# Antibody Fv variants against a bacterial DUF1858 domain-containing protein

The target, a bacterial DUF1858 domain-containing protein: MITKDTPVEEILQKYDVLIYFLENGVSPFSCAGAFPQSLGKLLEIKKVKDPDAFIDGLNKLIEESTR

The starting Fv, numbered sequentially along each chain: VH: EVQLVESGGGLVQPGGSLRLSCAASGFTSNFYITNWVRQAPGKGLEWVGEILVMRSYRTTHYAESVKGRFTISRDDSKNSLYLQMNSLKTEDTAVYYCARRDLVLMTPNGDYENEFPWGQGTTVTVSS VL: DIVMTQTPLSLSVTPGQPASISCKSSQSLLDDFGFWGLNWVLQKPGQSPQRLIYEVSKRDSGVPDRFSGSGSGTDFTLKISRVEAEDVGVYYCMQSRNPLTFGQGTKLEIK

The predicted pose of the binder on its target:
């Protein structure tokens, strides 16, 4: 289960969800590579209006693709 | 240990074609950028183009000087990238390098590996 | 495109003496996440380029600590505290914020 504390790199390595990030306007990549901190921090930097809704959508996508 | 090896260079006449290869070994990431960079004799480094690989997603970008003539592709069955060079000109004469940066740096066991290897280069000579 | 300008273009140094190379970019190399896309690359005679420094000041594995990078915004510096014979080659600053662009190179020689 993905939470605001889950590292972004872990999410990208475990799940094929990059398109979800891009479609929501939340690119996880910096000059240094994938953002090296938590999902919550990424959503804060990208000024996502409803972070909980983003995380819920991400978890639903993961649940559907792993079943 | 990560490694890149270019091949496919040679002598070609203006208007001709060549395909360069960049063979990668020791890499584990599904998220990376590979750049083609060239160096004309006695000159500095010039970016030619890149391919971004992000799991199933692929995108390429090219320098204006080569756009429409050069194409970067990947063979998914091999760990190799290609630079197809068409309509070659004398100003394309250079040593061609591939250089790769992984976008996801944390390994599955929690270590960080931030490397930016370059290959040894392959020489392209475009001359009458 | 981000233009990178190096000075000097050539540098002749007595062994054991310091060396300093300046790099200026046409726009800030700070990205949205607070990371710097400024790198230093060395090409030794007859060899392929190799990265020495990334994110302004971080040394790659195996790079001696006599190499140090500094700077911010658009102004960056590479310093070698004590030049050795093995340090000869051409040094490039390289920005990685957008498609790679390079400075003109600085040729370091021993005199």
């Amino acid at each position: 289960m993905i939470t605001k504390d889950t590292p972004v790199e872990e999410i990208l390595q475990k799940y094929d969800v990059l398109i979800y990030f891009l479609e929501n306007g939340v690119s996880p990549f910096s000059c240094a590579g994938a953002f090296p901190q938590s999902l919550g921090k990424l959503l804060e930097i990208k000024k996502v209006k409803d972070p909980d809704a983003f995380i819920d959508g991400l978890n639903k996508l993961i649940e559907e693709s792993t079943r | 240990e990560v490694q890149l090896v270019e091949s496919g260079g040679g002598l070609v006449q203006p208007g001709g074609s060549l395909r360069l290869s960049c063979a990668a070994s020791g890499f584990t990431s599904n998220f990376y950028i590979t750049n083609w960079v060239r160096q004309a004799p006695g000159k500095g480094l010039e970016w030619v183009g890149e391919i971004l690989v992000m799991r199933s997603y692929r995108t390429t970008h090219y320098a204006e000087s080569v756009k429409g003539r050069f194409t970067i592709s990947r063979d998914d069955s091999k760990n190799s990238l290609y630079l197809q060079m068409n309509s070659l000109k004398t100003e394309d004469t250079a040593v061609y390098y591939c250089a790769r940066r992984d976008l996801v740096l944390m390994t599955p066991n929690g270590d960080y590996e931030n490397e930016f290897p370059w290959g040894q280069g392959t020489t392209v000579t475009v001359s009458s | 495109d981000i233009v990178m300008t190096q000075t000097p273009l050539s540098l002749s140094v007595t062994p054991g003496q310091p060396a300093s190379i300046s790099c200026k970019s046409s726009q800030s190399l700070l990205d949205d996440f607070g990371f710097w896309g400024l790198n230093w690359v060395l090409q030794k005679p007859g060899q392929s380029p190799q990265r020495l420094i990334y994110e302004v000041s971080k040394r790659d594995s195996g790079v001696p600590d006599r190499f140090s990078g500094s700077g911010s915004g658009t102004d960056f510096t590479l310093k070698i505290s004590r030049v050795e014979a093995e340090d000869v080659g051409v040094y490039y600053c390289m920005q990685s914020r957008n498609p790679l662009t390079f400075g003109q190179g600085t040729k370091l020689e021993i005199k």

All structures and binding outcomes here were computed, not measured.

## Step 1: heavy V104S and light D31N

Heavy V104 in CDR-H3 lay against target E9 and Q13, while light D31 in CDR-L1 hydrogen-bonded to the backbone of target C31. By the model's reckoning, the double mutant was a far weaker binder than the starting baseline. It could not be placed reliably on the target, so contacts offered no explanation, and neither mutation could be blamed alone.

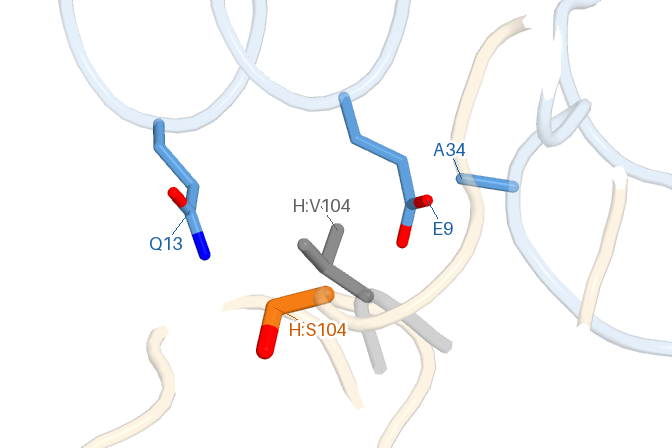
Heavy V104S laid onto the starting pose near target E9, Q13 and A34, with the old side chain gray, the new one orange and target residues blue. Only one of the repeated predictions is pictured each time, with dashes for its possible hydrogen bonds; a bond that most other predictions lack is treated as absent in the text.

## Step 2: heavy F31M

Heavy F31 in CDR-H1 rested on target L12 and F29. Computationally, the methionine variant bound far more favorably, and it became the baseline. Heavy M31 touched target L12 and Q13, and heavy R55 gained packing against target Y15. A flexible hydrophobic chain probably fitted beside this helix better than a rigid ring.

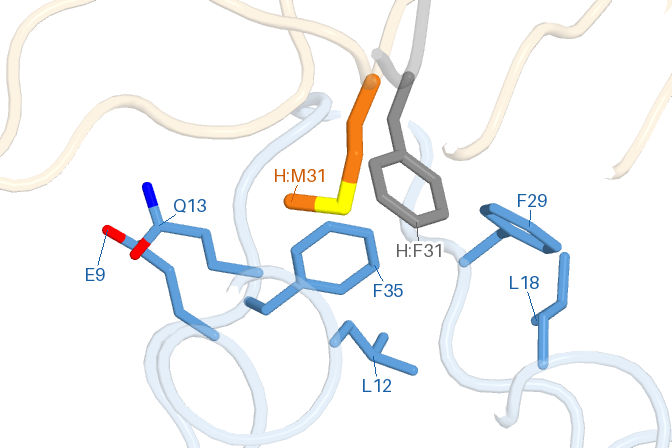
Heavy F31M among target E9, L12, Q13, L18, F29 and F35.

## Step 3: heavy M106L

Heavy M106 in CDR-H3 leaned on target E9. The predicted verdict on leucine was that binding held steady, and the baseline kept methionine. Heavy L106 hydrogen-bonded to target E9 through its backbone, an interaction that presumably depended little on the side chain.

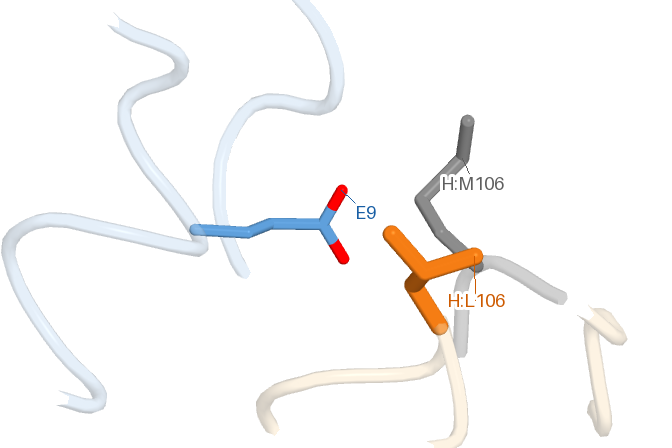
Heavy M106L beside target E9.

## Step 4: heavy V104F

Heavy V104, against target E9 and Q13, was enlarged to phenylalanine. The resulting Fv was modelled as about as tight a binder as the baseline, so valine stayed. The ring also reached target L12 and A34, but covering more surface here brought no evident benefit.

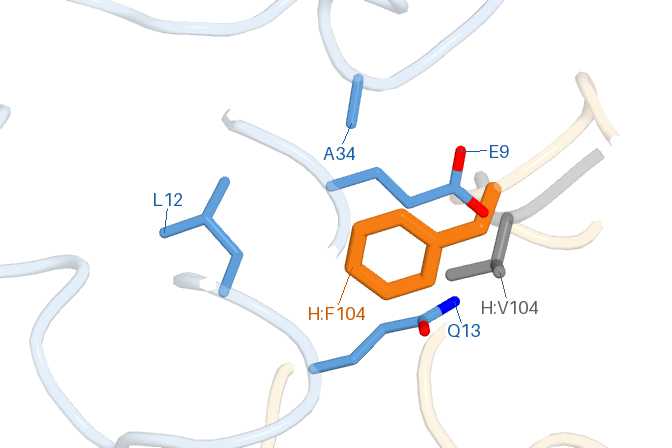
Heavy V104F with target E9, L12, Q13 and A34.

## Step 5: light F33Y and R97W

Light F33 in CDR-L1 sat between target loop residues P28, F29 and S30 and helix residues L42, I45 and K46. Light R97 in CDR-L3 touched target C31. Applied to the baseline, the pair favored predicted binding, and both were carried forward.

Light Y33 kept most of that packing, traded target P28 for F35 and hydrogen-bonded to the backbone of target S27. Light W97 still touched target C31. A hydroxyl anchoring an already well-packed ring was a plausible reason, though this step did not separate the mutations.

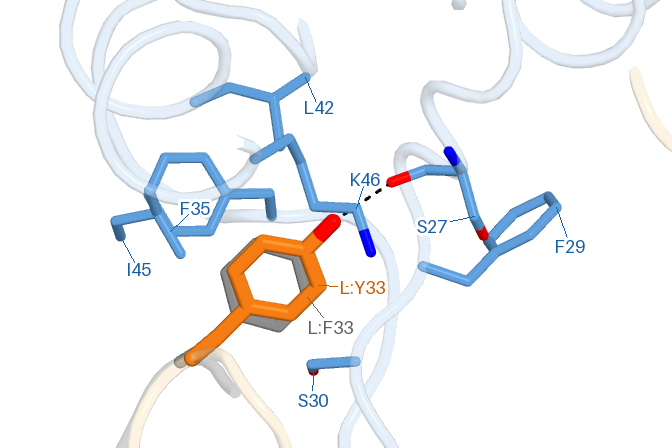
Light F33Y with target S27, F29, S30, F35, L42, I45 and K46.

## Step 6: light W36M

Light W36 in CDR-L1 only grazed target C31. The model judged the methionine variant a weaker binder than the baseline, and tryptophan was retained. Methionine made the same marginal contact, leaving the loss unexplained by the interface. The large ring may have supported the binder's own loop.

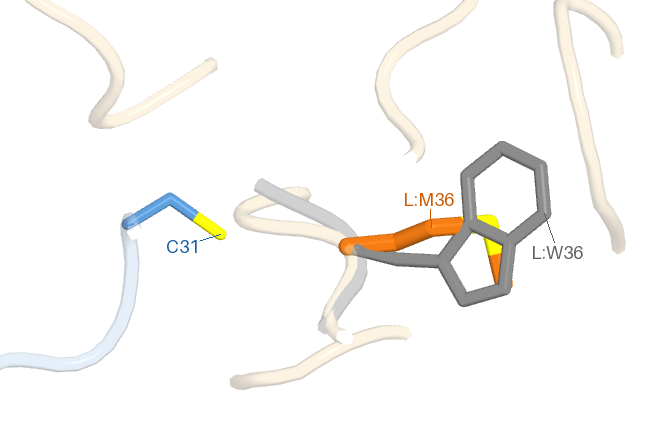
Light W36M near target C31.

## Step 7: heavy M54V

Heavy M54 in CDR-H2 spanned target L12, L18 and F29. In the computation, the Fv carrying valine bound more favorably, and it became the baseline. Heavy V54 touched only target L18, and heavy L52 lost target F29. Meanwhile, heavy M31 left target Q13 and picked up F29 and A34. The shorter side chain may have let that methionine settle into the hydrophobic patch.

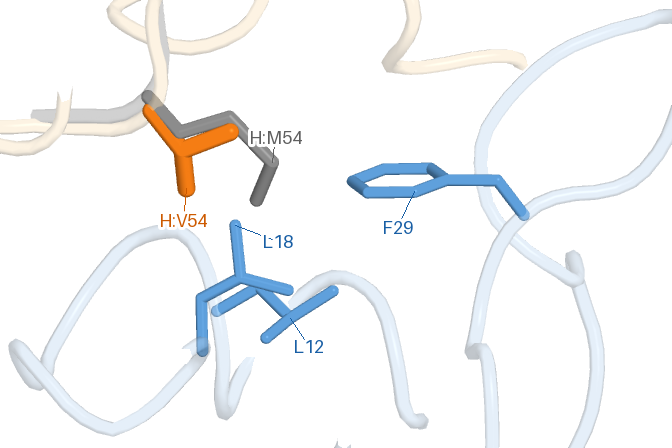
Heavy M54V with target L12, L18 and F29.

## Step 8: light G37L

Light G37 in CDR-L1 scarcely reached target C31. With leucine, the computed verdict was worsened binding, so glycine stayed. The new side chain pressed against target C31. Although some contacts formed elsewhere, light S96 lost its hydrogen bond to that cysteine's backbone, and heavy M31 lost target F29. The added bulk probably displaced the target loop.

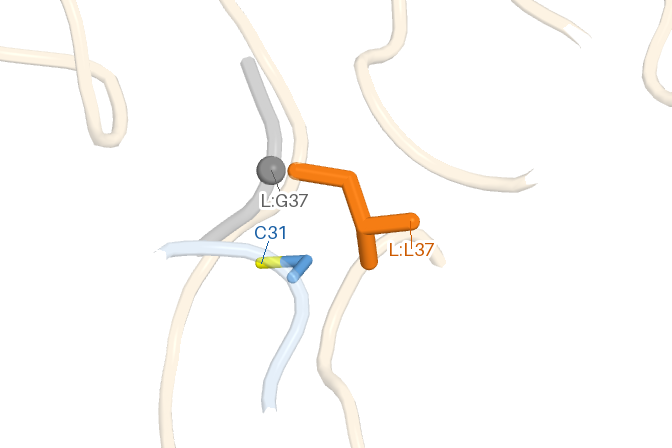
Light G37L beside target C31.

## Step 9: light G37I

The same glycine at the fringe of target C31 became isoleucine. This Fv was predicted to be a looser binder than the baseline and was set aside. Isoleucine also contacted the cysteine, and the same light S96 and heavy M31 interactions disappeared. Similar results from differently branched side chains suggested a shortage of room, though a backbone conformation suited to glycine was also possible.

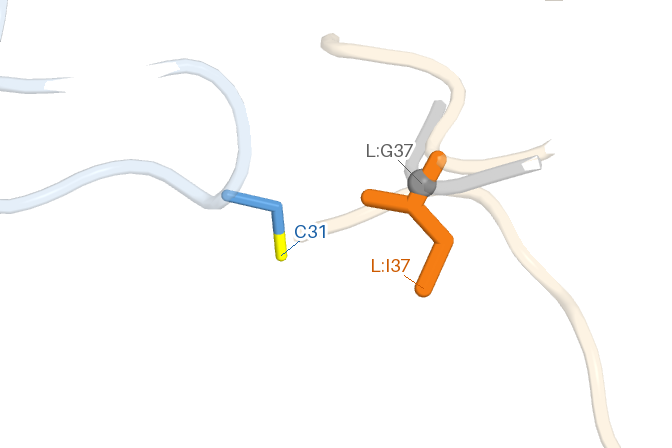
Light G37I beside target C31.

## Step 10: heavy V54K and R101N

Heavy V54 touched target L18, and heavy R101 in CDR-H3 hydrogen-bonded to the backbone of target C31. Applied to the baseline, the mutations strongly disfavored modelled binding and were dropped. No dependable structure of the complex emerged. A charge beside a hydrophobic patch or a shorter reach toward the target loop could each have been costly.

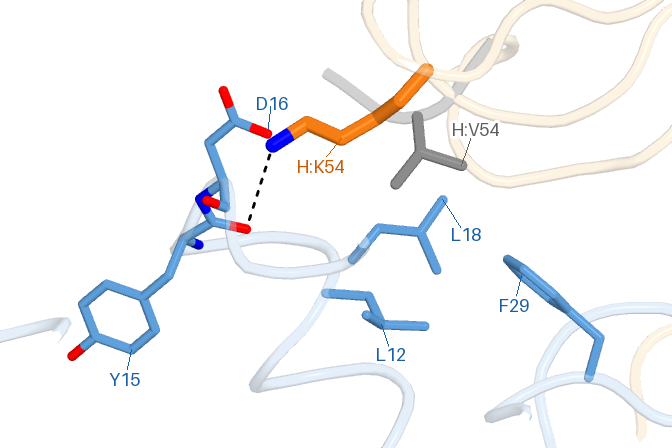
Heavy V54K with target L12, Y15, D16, L18 and F29.

## Step 11: heavy R55N and L103K

Heavy R55 in CDR-H2 hydrogen-bonded to the backbones of target Q13 and K14 and formed a salt bridge with D16. Heavy L103 in CDR-H3 covered target F29 and G33 and paired backbone to backbone with A34. By the model's estimate, this variant was a far weaker binder, and the baseline stood.

Heavy N55 found backbone bonds to target L12 and Y15 but lacked the salt bridge. Heavy K103 lost the leucine's contacts and merely brushed target E9. Either the missing charge pair or the abandoned hydrophobic surface could have accounted for the drop.

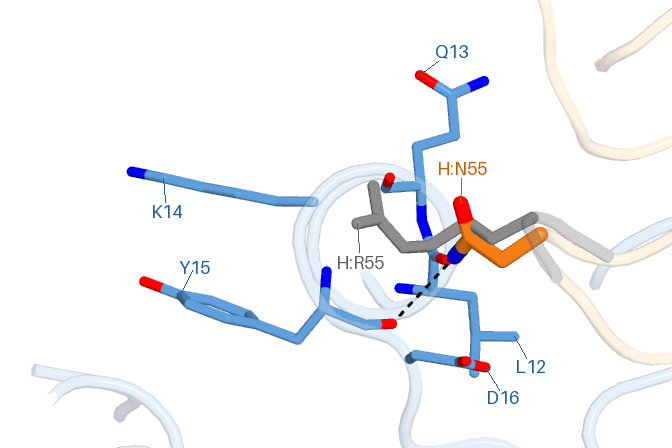
Heavy R55N with target L12, Q13, K14, Y15 and D16.

## Step 12: heavy S56T and L103I

Heavy S56 in CDR-H2 hydrogen-bonded to target D16, while heavy L103 engaged target F29, G33 and A34. Computationally, the double mutant bound comparably to the baseline and was not adopted. Both replacements preserved those interactions despite some repacking nearby, probably because one kept a hydroxyl and the other an aliphatic chain.

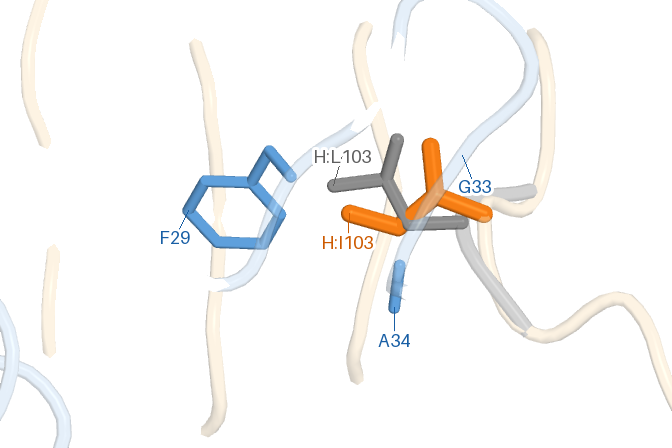
Heavy L103I with target F29, G33 and A34.

## Step 13: heavy M31F and Y57R

Heavy M31 nestled against target L12, F29 and A34, and heavy Y57 in CDR-H2 lay over target L18 and I19. The predicted verdict was greatly worsened binding, and neither mutation was kept.

Heavy F31 missed target A34, and heavy N30 lost its bond to the target Q13 backbone. Heavy R57 gained a salt bridge with target D16 but gave up L18. Step 2 suggested that phenylalanine contributed to the loss, while arginine's share remained unknown.

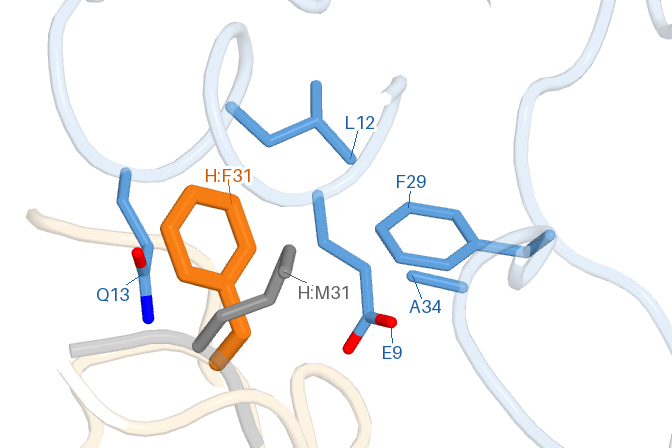
Heavy M31F with target E9, L12, Q13, F29 and A34.

## Step 14: light Y33H and F35Q

Light Y33 lay between the target's loop and helix, bonded to the S27 backbone, and light F35 rested on target S30, A32 and P36. The mutated Fv was modelled as a looser binder, so the baseline was unchanged.

Light H33 bonded to the target F29 backbone instead and lost I45, while light Q35 only skimmed target S30, C31 and A32. Smaller, more polar side chains probably covered this surface less well, though their effects were not separated.

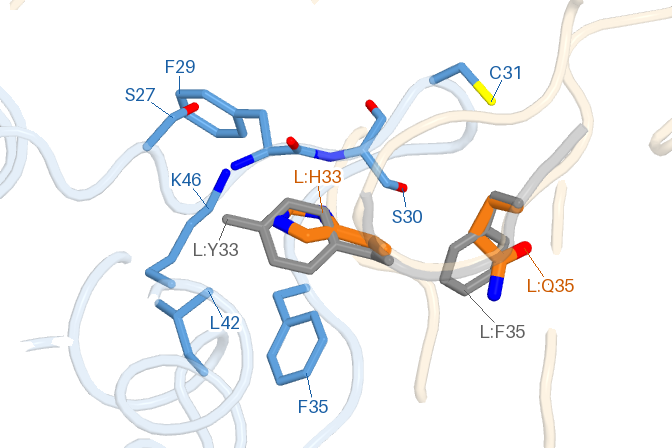
Light Y33H and F35Q with target S27, F29, S30, C31, F35, L42 and K46.

## Step 15: light W97R

Light W97, lying against target C31, was returned to arginine. Applied to the baseline, this mutation was neutral for predicted binding, and tryptophan stayed. Arginine hardly reached the cysteine, and light S96 lost its hydrogen bond there. This pointed to light F33Y as the main contributor in step 5. It also suggested that losing the light S96 bond did not alone explain steps 8 and 9.

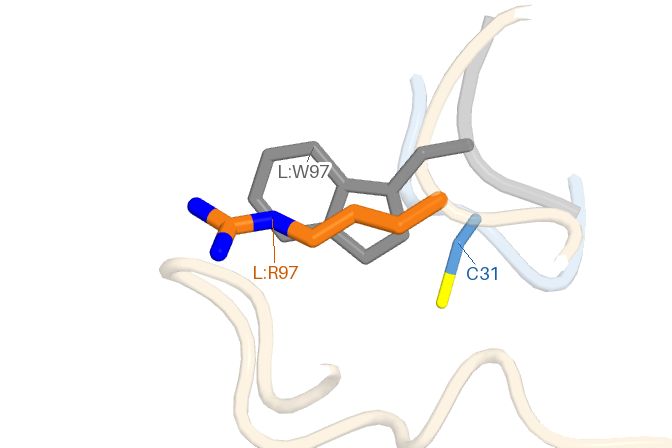
Light W97R beside target C31.

## Step 16: light D32E

Light D32 in CDR-L1 formed a salt bridge with target K46. By the model's reckoning, the glutamate variant was about as good a binder as the baseline, which kept aspartate. Light E32 preserved the bridge and added packing against the lysine, whose flexibility presumably accommodated either length of acid.

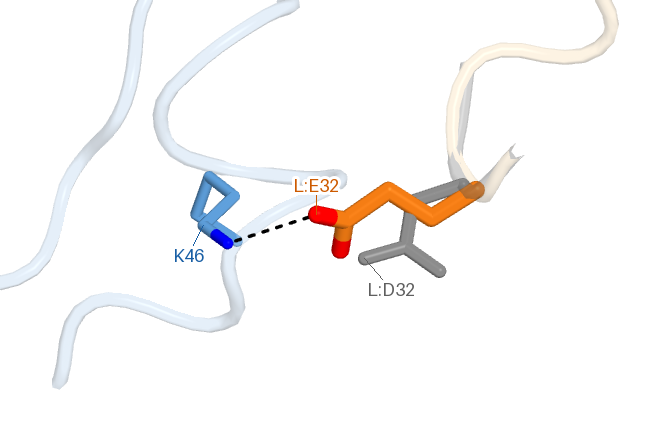
Light D32E beside target K46.

## The final design and what the target wanted

The best design came from step 7 and carried heavy F31M and M54V with light F33Y and R97W. It was predicted to bind far better than the start, with a confidently modelled interface.

Its sequence: VH: EVQLVESGGGLVQPGGSLRLSCAASGFTSNMYITNWVRQAPGKGLEWVGEILVVRSYRTTHYAESVKGRFTISRDDSKNSLYLQMNSLKTEDTAVYYCARRDLVLMTPNGDYENEFPWGQGTTVTVSS VL: DIVMTQTPLSLSVTPGQPASISCKSSQSLLDDYGFWGLNWVLQKPGQSPQRLIYEVSKRDSGVPDRFSGSGSGTDFTLKISRVEAEDVGVYYCMQSWNPLTFGQGTKLEIK

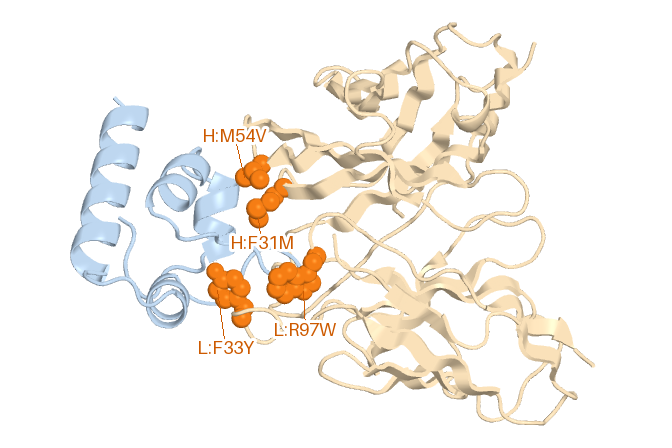
The whole final complex, with the target pale blue, the binder pale orange and side chains differing from the start as orange spheres.

On the heavy chain, the predictions favored nonaromatic hydrophobic residues around target L12, L18 and F29: methionine at 31, compact valine at 54, and leucine or isoleucine at 103. In the best model, heavy R55 and a hydroxyl at heavy 56 engaged target D16, heavy Y57 covered target L18 and I19, and heavy R101 joined light D31 in holding the target C31 backbone. Those residues and heavy 103 were changed only in pairs, so their individual importance remained an inference.

On the light chain, the predictions favored tyrosine at 33, combining packing with a bond to the target S27 backbone, along with tryptophan at 36, glycine at 37 and possibly an aromatic ring at 35. Either acid at light 32 suited target K46, and heavy 104, heavy 106 and light 97 tolerated the single mutations tried.

The predictions argued against phenylalanine at heavy 31 and bulk at light 37. Less directly, they also argued against removing the polar anchors or putting positive charges at heavy 54, 57 and 103, which faced hydrophobic parts of the target.